Scientist: The target is a Peptidase M28 domain-containing protein: MKFFLLVAFTALAFAADDDRRGKRLIATSDTSKVWLTPLEISDLESRSIGFVDATNGDWDKLAAFKTLREEVLHLTAKTFPSGPGYKAVVGAAIAKISTGDLKALLTEFVTKFATRYKNSAQGAQSCGWIYNQVKKLVTRPDVKLTVRQFKHSWGQYSVIARVEPAGRAAASQDIVIASAHQDSINRKNNQQAPGADDDGSGTITILQSLKILLATKEWVPVRPVEFHWYSAEETGLQGSADVVKAYASQKVDVYAQMQQDMTGWVAPGKPPVVSFMDDNTDPGLTAFLESLVNEYLAIPATHDKCGYGCSDHASWNRAGYPASMPFETNVRDLNPNIHSTRDSLATIDYNHIAEFTKLTVSYIVELTQGLR

The starting design is a 65-residue minibinder: FPNLSKKEKRKALLLILYKLIQRMPENVDFFADLVMAIKSGKADYDKIFEILSPFMGDNYDEFIR

Structure prediction before any mutation:
Amino acid sequence: MKFFLLVAFTALAFAADDDRRGKRLIATSDTSKVWLTPLEISDLESRSIGFVDATNGDWDKLAAFKTLREEVLHLTAKTFPSGPGYKAVVGAAIAKISTGDLKALLTEFVTKFATRYKNSAQGAQSCGWIYNQVKKLVTRPDVKLTVRQFKHSWGQYSVIARVEPAGRAAASQDIVIASAHQDSINRKNNQQAPGADDDGSGTITILQSLKILLATKEWVPVRPVEFHWYSAEETGLQGSADVVKAYASQKVDVYAQMQQDMTGWVAPGKPPVVSFMDDNTDPGLTAFLESLVNEYLAIPATHDKCGYGCSDHASWNRAGYPASMPFETNVRDLNPNIHSTRDSLATIDYNHIAEFTKLTVSYIVELTQGLR
Amino acid sequence: FPNLSKKEKRKALLLILYKLIQRMPENVDFFADLVMAIKSGKADYDKIFEILSPFMGDNYDEFIR
């Protein structure tokens, strides 16, 4: 029985390898890459198997940058503070968090676009909404805000906002990044993908955090801060791989990256947590972020592992940058509505988004208000 | 270069590639592939140096500084 299935399976796989038109090279581990059809990729998604699109080789090339950073620059690890040091400034930012503001932004984002799929007409427009939300922001004399479109080989660009000291030199040039993915998918129909939690919630978490920090005059950063909304996370980390490749090739140094992928759902009957993913992340940065959860949030930290291709932090981690992934639940309690039309505004817990907004603003303040 | 040890050749090639990637970003995919070949431990370092020589021209000392 097993022997005959293995032989038939091998023969079918060999025949499929001879015709690669319309297929993508999909990695499910560092040692497993297979040319798959769209239907076979959809099957991985239906089984919740994490994957990366390795077709153009960008995923593999990120490891080249890690090798260069380690062997040429001798930049092996960043160190992080032992705990909170700017509680008054963080407190001023946290005091501005409004669940009403979070709800209004997420409602507009999710209802304006039936889908944010990277290859859809509306997905090519939804990145414009994010860009314009940042573009219209009013700054203050001691900071400079810029926003740019990071174009890819598909119609949906990634959005990158940058806040840096104005009228003075930054005390350090290594960047603190808060990030999310803007795109959404539906396993059955990518033209109907609300993505309220995955990852509308993270998109709005970091957008509102930017707005709050600009309004928090006590926050005067000495290090550049960037906010990234990646395209094409759902199709195998394609957007973040492009961004990381560009940053690494231009010798951009990154002090810390924190991915906000799903922040708005709590499993029924489970206590709310921040679940730190320990795989493909920096343990020193994770320990520091846990200290912020303990000080500033009303919910506790836990630890888990989310597997290969889990989110855009893995692109940064693969290139040797310190990355982190605070997640909305333990993996066992994963939102069952994702990648479907059921990932709707009705499922959102805005108190949970508010907790992740506290984490985001505290992370940025604590790493940018001074050099510790 | 020809008189360097294998370990010294590896370090020199990685330094050259690091500098070339910044100077010629349109060739980043090609240079990254050479880094991965060096990382594999199976690449012929002298042949990689020959491949890189046209990109350096007469400025080898500039790249290994």
């Amino acid at each position: 029985m097993k022997f005959f299935l293995l032989v038939a399976f091998t023969a079918l796989a060999f025949a499929a390898d001879d015709d690669r038109r319309g297929k993508r090279l999909i990695a499910t581990s560092d040692t497993s890459k297979v040319w798959l059809t769209p239907l076979e990729i959809s099957d991985l998604e239906s089984r919740s198997i994490g994957f990366v699109d390795a077709t153009n080789g960008d995923w593999d090339k990120l490891a080249a940058f890690k090798t260069l950073r380690e062997e040429v620059l001798h930049l092996t690890a960043k160190t992080f503070p032992s705990g909170p040091g700017y509680k008054a400034v963080v407190g001023a930012a946290i005091a501005k968090i409004s669940t009403g503001d979070l709800k209004a932004l997420l409602t507009e984002f999710v209802t304006k676009f039936a889908t944010r799929y990277k290859n859809s007409a509306q997905g090519a427009q939804s990145c414009g909404w994010i860009y314009n939300q940042v573009k219209k922001l009013v700054t203050r004399p001691d900071v400079k805000l810029t926003v740019r479109q990071f174009k890819h080989s598909w119609g949906q660009y990634s959005v990158i906002a940058r806040v840096e000291p104005a009228g003075r030199a930054a005390a350090s040039q290594d960047i603190v990044i808060a990030s999310a993915h803007q795109d959404s998918i539906n396993r059955k129909n990518n033209q109907q993908a609300p993505g309220a939690d995955d990852d509308g919630s993270g998109t709005i978490t970091i957008l509102q955090s930017l707005k709050i920090l600009l309004a928090t005059k006590e926050w005067v950063p000495v290090r550049p801060v960037e906010f990234h909304w990646y395209s094409a996370e759902e199709t195998g980390l394609q957007g973040s791989a492009d961004v990381v490749k560009a940053y690494a090739s231009q010798k951009v140094d990154v002090y810390a990256q924190m991915q906000q992928d799903m922040t708005g759902w709590v499993a029924p009957g489970k206590p709310p947590v921040v679940s730190f993913m320990d795989d493909n992340t920096d343990p020193g940065l994770t320990a520091f972020l846990e200290s912020l959860v303990n000080e500033y949030l009303a919910i506790p930290a836990t630890h888990d592992k989310c597997g290969y291709g889990c989110s855009d932090h893995a692109s940064w981690n693969r290139a040797g940058y310190p990355a982190s992934m605070p997640f909305e639940t333990n993996v066992r309690d994963l939102n069952p509505n994702i990648h479907s039309t059921r990932d709707s505004l009705a499922t959102i817990d805005y108190n949970h988004i508010a907790e992740f907004t506290k984490l985001t603003v505290s992370y940025i303040v604590e790493l940018t208000q001074g050099l510790r | 270069f020809p008189n360097l040890s294998k370990k010294e050749k590896r370090k020199a090639l990685l330094l050259i590639l690091y500098k070339l990637i910044q100077r010629m970003p349109e060739n980043v995919d090609f240079f990254a592939d050479l880094v991965m070949a060096i990382k594999s431990g199976k690449a012929d370092y002298d042949k990689i140096f020959e491949i890189l020589s046209p990109f350096m021209g007469d400025n080898y000392d500039e790249f290994i500084r």

How does it sit?

Colleague: Every structure and outcome here is computed, with nothing measured in a lab. On binder helix 1, Leu14, Tyr18 and Ile21 cover a largely nonpolar patch including target Phe65, Leu68, Val72 and Leu73. Binder Arg10 forms a salt bridge with target Glu71, and binder Gln22 hydrogen-bonds to target Lys251. On binder helix 2, Val28, Ala32, Val35 and Met36 lie along the target helix from Lys61 to Leu68. Binder Asp29 pairs with target Lys245 but sits near the like-charged target Asp58.

Scientist: Does A32Y+V35D+K39N damage the interface?

Colleague: Yes, predicted binding suffers greatly, and no reliable pose emerges. Originally, binder Val35 rests on target Ala64, Thr67 and Leu68, binder Ala32 meets target Lys61, and binder Lys39 only grazes the surface. Aspartate may bury a charge and tyrosine may crowd the helices, but their effects can't be separated. The start remains the running best.

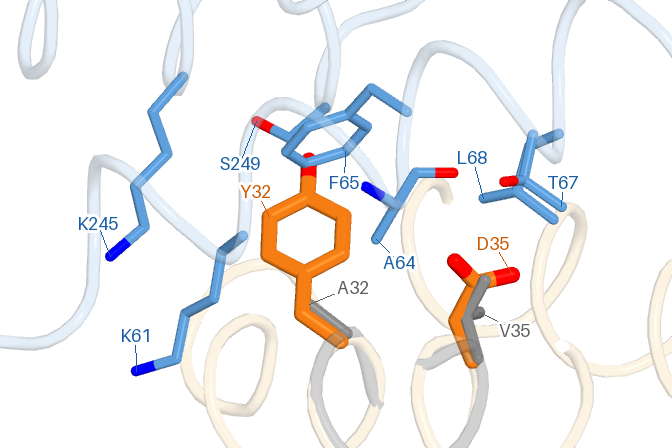
V35D and A32Y overlaid on the earlier pose near target Lys61, Ala64 and Leu68, with old side chains gray, new ones orange and target residues blue. Here and below, any dashes link polar atoms that lie close in one sampled model; the text counts only contacts that most of the models share.

Scientist: Is L14K+I21V expected to increase affinity?

Colleague: No, a large decrease is expected, with no dependable placement. Binder Leu14 normally contacts target Leu68 and Glu71, while binder Ile21 contacts target Phe65 and Ser249. Lysine could in principle pair with the glutamate, but probably covers the neighboring leucine poorly. Valine also removes a carbon from the second contact.

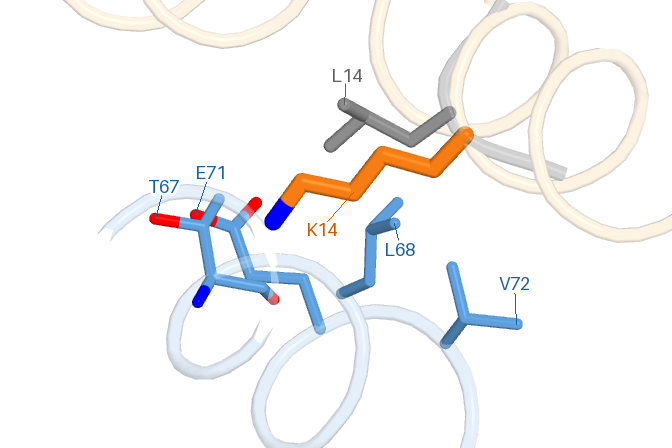
L14K overlaid on the earlier pose beside target Leu68 and Glu71.

Scientist: How would you describe the impact of Y18W+V28D+V35I?

Colleague: Strongly negative, most likely, and the predicted pose is too uncertain to read. Binder Tyr18 and Val35 both touch target Leu68 in the start, and their replacements keep an aromatic ring and a branched hydrocarbon. I suspect binder Asp28 most, since it puts a charge where valine meets target Phe65, although this mutant doesn't isolate it.

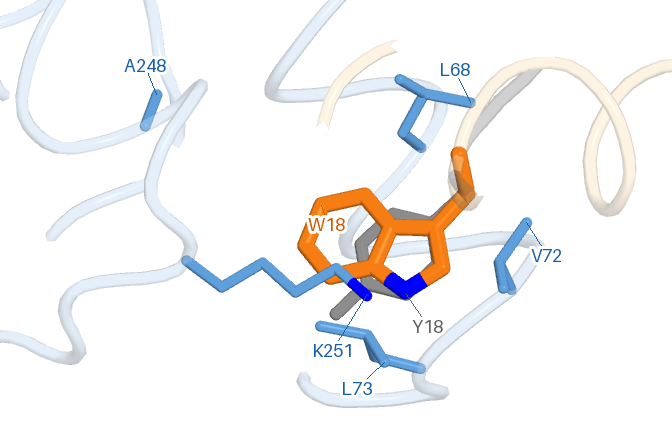
Y18W overlaid on the earlier pose near target Leu68, Val72, Leu73 and Lys251.

Scientist: Does L14K+D33N retain, exceed or fall short of the binding of the running best?

Colleague: It is predicted to fall far short, again without a trustworthy pose. Binder Asp33 only brushes target Lys61, though neutralizing it could remove some attraction. Both mutants carrying binder Lys14 fare badly, which suggests that target Leu68 needs a nonpolar partner there.

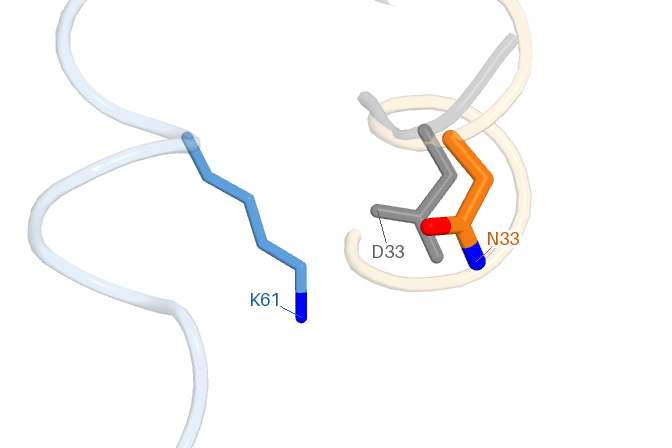
D33N overlaid on the earlier pose beside target Lys61.

Scientist: Should I prioritize Q22F+D29Y when choosing binders to make?

Colleague: No, predicted binding falls. Binder Phe22 touches target Ser249 and Lys251 but cannot keep glutamine's hydrogen bond. Binder Tyr29 hydrogen-bonds to target Asp58 and Lys245, giving up aspartate's salt bridge. The new ring contacts apparently don't repay what is lost at the two lysines.

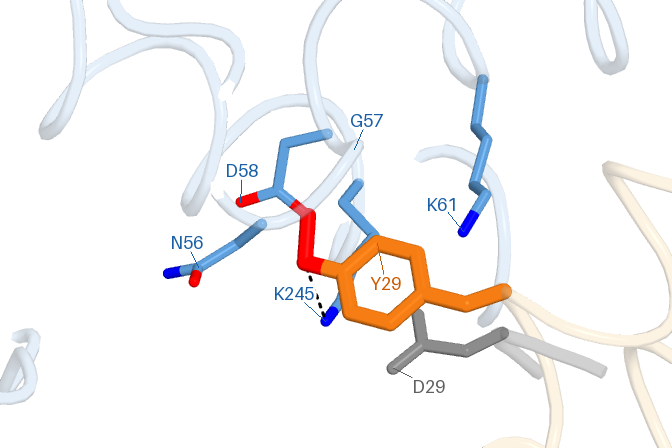
D29Y among target Asp58, Lys61 and Lys245.

Scientist: Can you tell me whether I21V+M36L harms the interface?

Colleague: Predicted binding likely holds. Binder Val21 still reaches target Phe65 and Ser249. Binder Leu36 lies against target Asp60 and Ala64, where methionine meets target Ala63 and Ala64. Both replacements preserve nonpolar packing, which may explain the tolerance, but this mutant isn't carried forward.

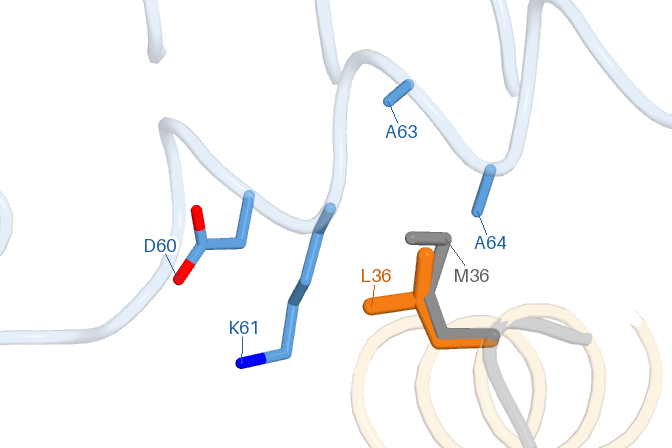
M36L beside target Asp60, Ala63 and Ala64.

Scientist: Would you expect higher affinity from Q22K+D29E+D33A?

Colleague: No, a steep drop is expected, and the binder has no convincing placement. Binder Lys22 would put a positive charge beside target Lys251, replacing a hydrogen bond with possible repulsion. Binder Glu29 lengthens an acid already near target Asp58, and binder Ala33 removes one near target Lys61. Any of these could contribute.

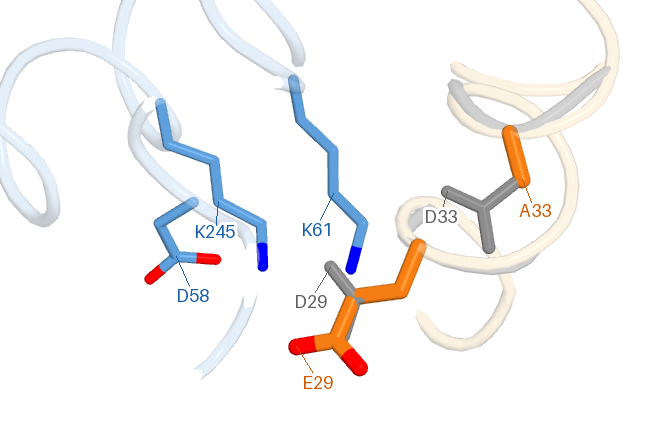
D29E and D33A overlaid on the earlier pose near target Asp58, Lys61 and Lys245.

Scientist: What is the impact of Q22W+A32W?

Colleague: Very negative in the prediction, with no pose firm enough to assign contacts. Binder Gln22 loses the amide that bonds to target Lys251, and the small binder Ala32, against target Lys61, becomes a double ring. Both mutants with an aromatic at binder position 32 do poorly, hinting at limited room, though each carries other replacements.

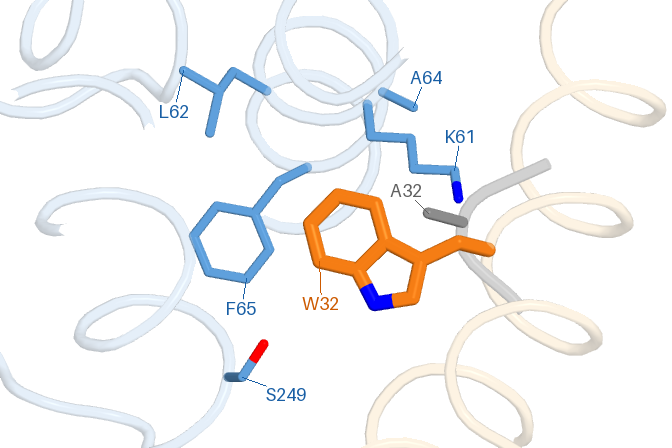
A32W near target Lys61, Ala64 and Phe65.

Scientist: How does I21V+M36Q compare with the running best?

Colleague: Its computed binding falls short. Binder Gln36 touches target Ala64 and hydrogen-bonds to its backbone, but loses target Ala63. Binder Val21 loses target Phe65, and binder Leu14 loses target Leu68. This differs from the tolerated I21V+M36L only at position 36, so a nonpolar side chain there seems to support packing across the interface.

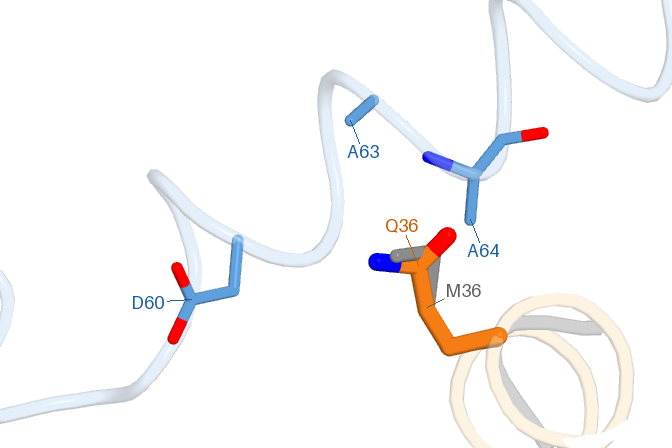
M36Q beside target Asp60, Ala63 and Ala64.

Scientist: Does I21L+D33K deserve priority?

Colleague: No, modelled binding drops. Binder Leu21 gives up isoleucine's contacts with target Phe65 and Ser249 and merely skims target Leu68. Branching near the backbone, which valine shares, may suit this spot better. Binder Lys33 finds no lasting partner and could be repelled by target Lys61, so either replacement may be responsible.

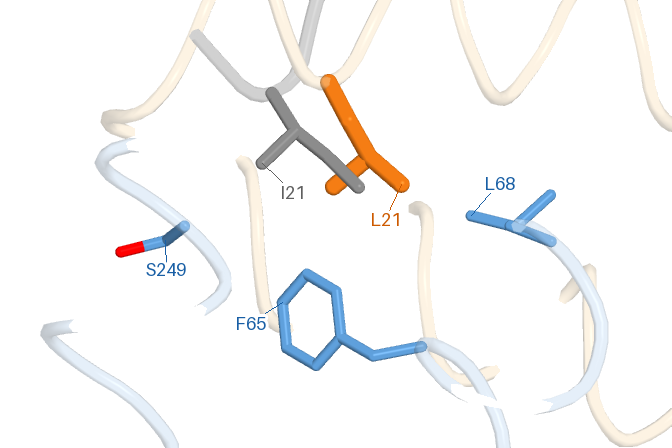
I21L near target Phe65, Leu68 and Ser249.

Scientist: Does L14Y+F30L damage the interface?

Colleague: No, it is predicted to benefit binding, and becomes the running best. Binder Tyr14 keeps target Leu68 and Glu71 and adds target Thr67, plausibly because its ring offers a broader surface without lysine's charge. Binder Tyr18 gains a backbone hydrogen bond to target Lys251, although binder Gln22 loses its bond to that lysine and binder Arg10 loses its salt bridge. Binder position 30 has no consistent target contact before or after, but an indirect contribution remains possible.

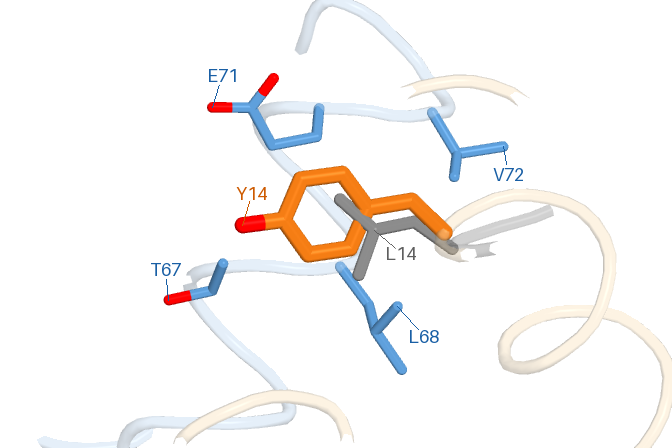
L14Y beside target Thr67, Leu68 and Glu71.

Scientist: Is Y18W+Q22S expected to raise affinity from there?

Colleague: Yes, an increase is expected, and both replacements carry forward. Binder Trp18 keeps tyrosine's contacts with target Leu68, Val72, Leu73 and Lys251 and also reaches target Arg69. Binder Ser22 hydrogen-bonds to target Lys251, whereas glutamine bonds to the backbone of target Gln250. A larger ring with a smaller polar neighbor seems to fit well. That also makes Y18W a less likely cause of the loss with Y18W+V28D+V35I.

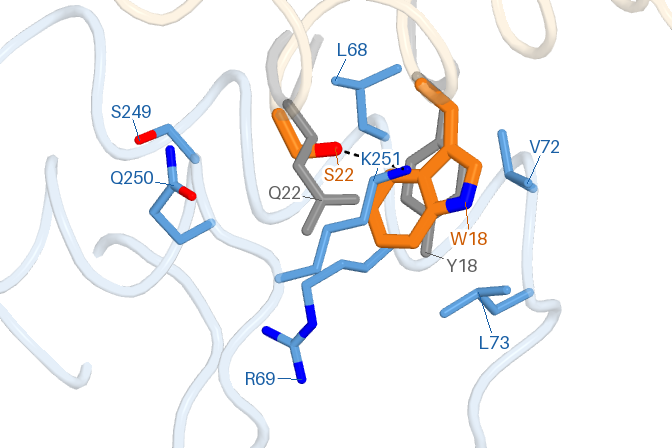
Y18W and Q22S near target Leu68, Arg69, Val72 and Lys251.

Scientist: How would you describe the effect of I21T+S22Q+A32Q?

Colleague: Sharply negative for predicted binding. Binder Thr21 touches only target Ser249, abandoning isoleucine's contacts with target Phe65 and Leu68. Binder Gln22 still bonds to target Lys251, and binder Gln32 adds target Ala64 and Phe65, while binder Val28 and Met36 each lose some packing. Polarity at 21 and bulk at 32 may both disturb the fit around the target's phenylalanine.

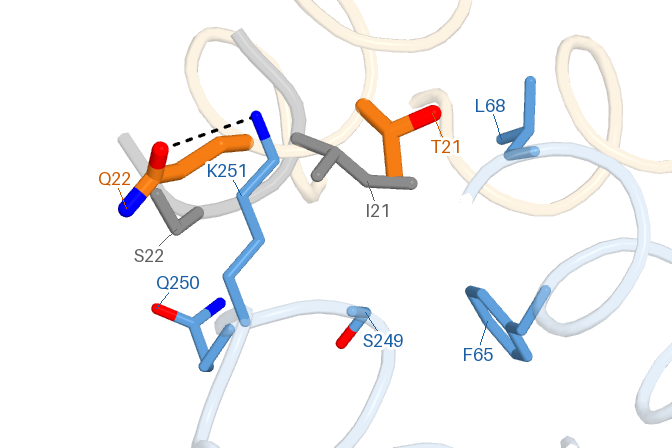
S22Q and I21T near target Phe65, Ser249 and Lys251.

Scientist: Does L15F+W18G match, exceed or trail the running best?

Colleague: It trails far behind in computed binding. Binder Gly18 has no side chain, so tryptophan's broad coverage shrinks to glancing contact with target Leu68 and Lys251. Binder Phe15, like the leucine before it, hardly reaches target Val72. Uncovering the nonpolar patch is the likeliest explanation.

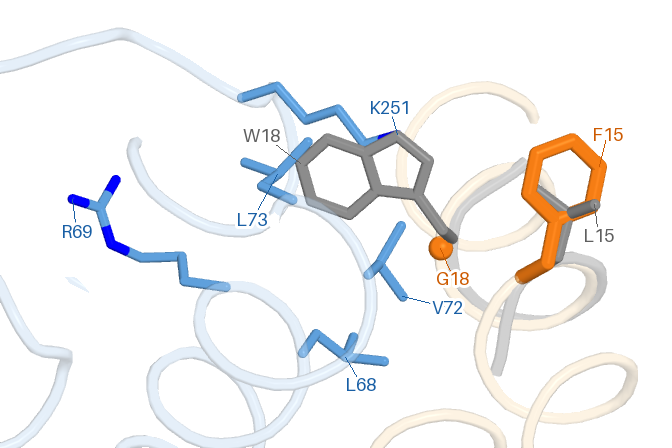
W18G and L15F near target Leu68, Val72, Leu73 and Lys251.

Scientist: Should I prioritize Y14L+W18Y?

Colleague: No, predicted binding declines. Restoring binder Leu14 gives up target Thr67, and restoring binder Tyr18 gives up target Arg69. Binder Val28 also loses target Phe65. The salt bridge from binder Arg10 to target Glu71 returns without rescuing the mutant, suggesting that the two larger side chains together matter more.

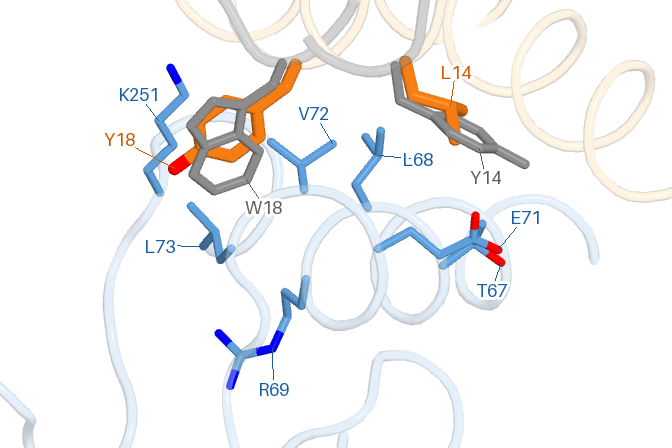
W18Y and Y14L along target Thr67, Leu68, Arg69 and Glu71.

Scientist: Would V28Y+D29K hurt the interface?

Colleague: No, binding is predicted to hold, and the running best stays. Binder Tyr28 keeps target Phe65, adds target Asp58, Lys61 and Lys245, and hydrogen-bonds to the backbone of target Lys61 and Leu62. Binder Lys29 loses aspartate's salt bridges, but removes the like-charge pairing with target Asp58 and bonds to the backbone of target Asn56. Gains and losses may cancel.

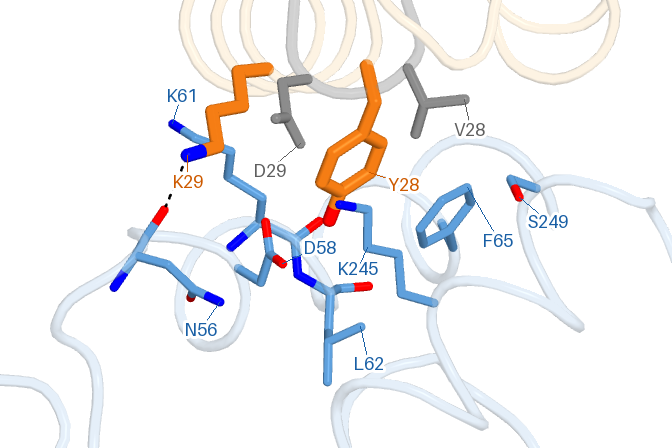
V28Y and D29K among target Asn56, Asp58, Lys61, Phe65 and Lys245.

Scientist: Is K11Q+S22D+M36L expected to increase affinity?

Colleague: Yes, a gain is expected, and all three are kept. Binder Asp22 turns serine's hydrogen bond with target Lys251 into a salt bridge, and binder Ile21 regains target Ser249. Binder Leu36 trades target Ala63 for Asp60, as before, while binder position 11 has no persistent contact either way. The charge pair is the most plausible contributor, though no mutant isolates it.

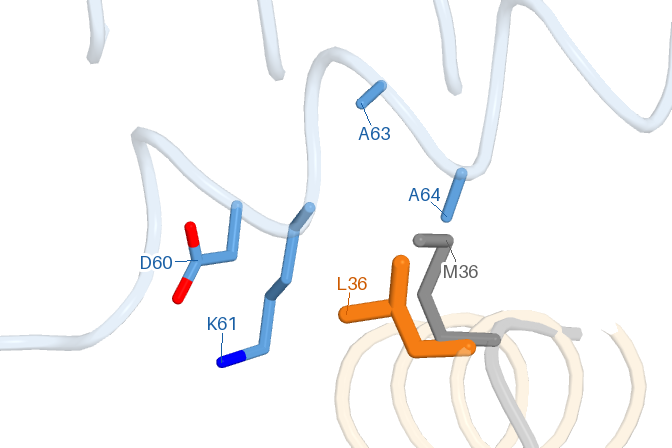
M36L near target Asp60, Lys61, Ala63 and Ala64.

Scientist: Which design is best overall?

Colleague: The one carrying K11Q+L14Y+Y18W+Q22D+F30L+M36L, with a confidently modelled interface and far better predicted binding than the start: FPNLSKKEKRQALYLILWKLIDRMPENVDLFADLVLAIKSGKADYDKIFEILSPFMGDNYDEFIR

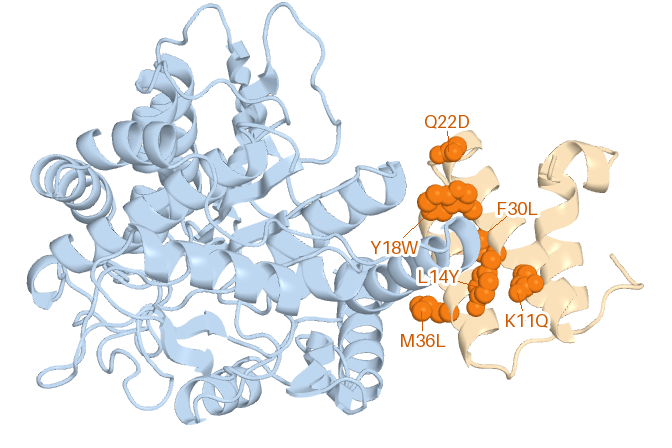
The final complex, with the target pale blue, the binder pale orange and side chains that differ from the start as orange spheres.

Scientist: What does this target want from a binder?

Colleague: The predictions favor broad aromatic coverage from binder Tyr14 and Trp18 over the target stretch from Thr67 to Leu73. They favor nonpolar packing around target Ala64, Phe65 and Leu68, supplied by binder Ile21, Val28, a small Ala32, Val35, and leucine or methionine at 36. At the edges, binder Asp22, Asp29 and Asp33 pair with target Lys251, Lys245 and Lys61 respectively, although binder Tyr28 with Lys29 is a tolerated alternative.

Because the replacements come in groups, the cautions are inferences. On the binder, the predictions argue against lysine at 14, aspartate at 28 or 35, glycine at 18, leucine or threonine at 21, aromatic or positive side chains at 22, bulk at 32, and glutamine at 36.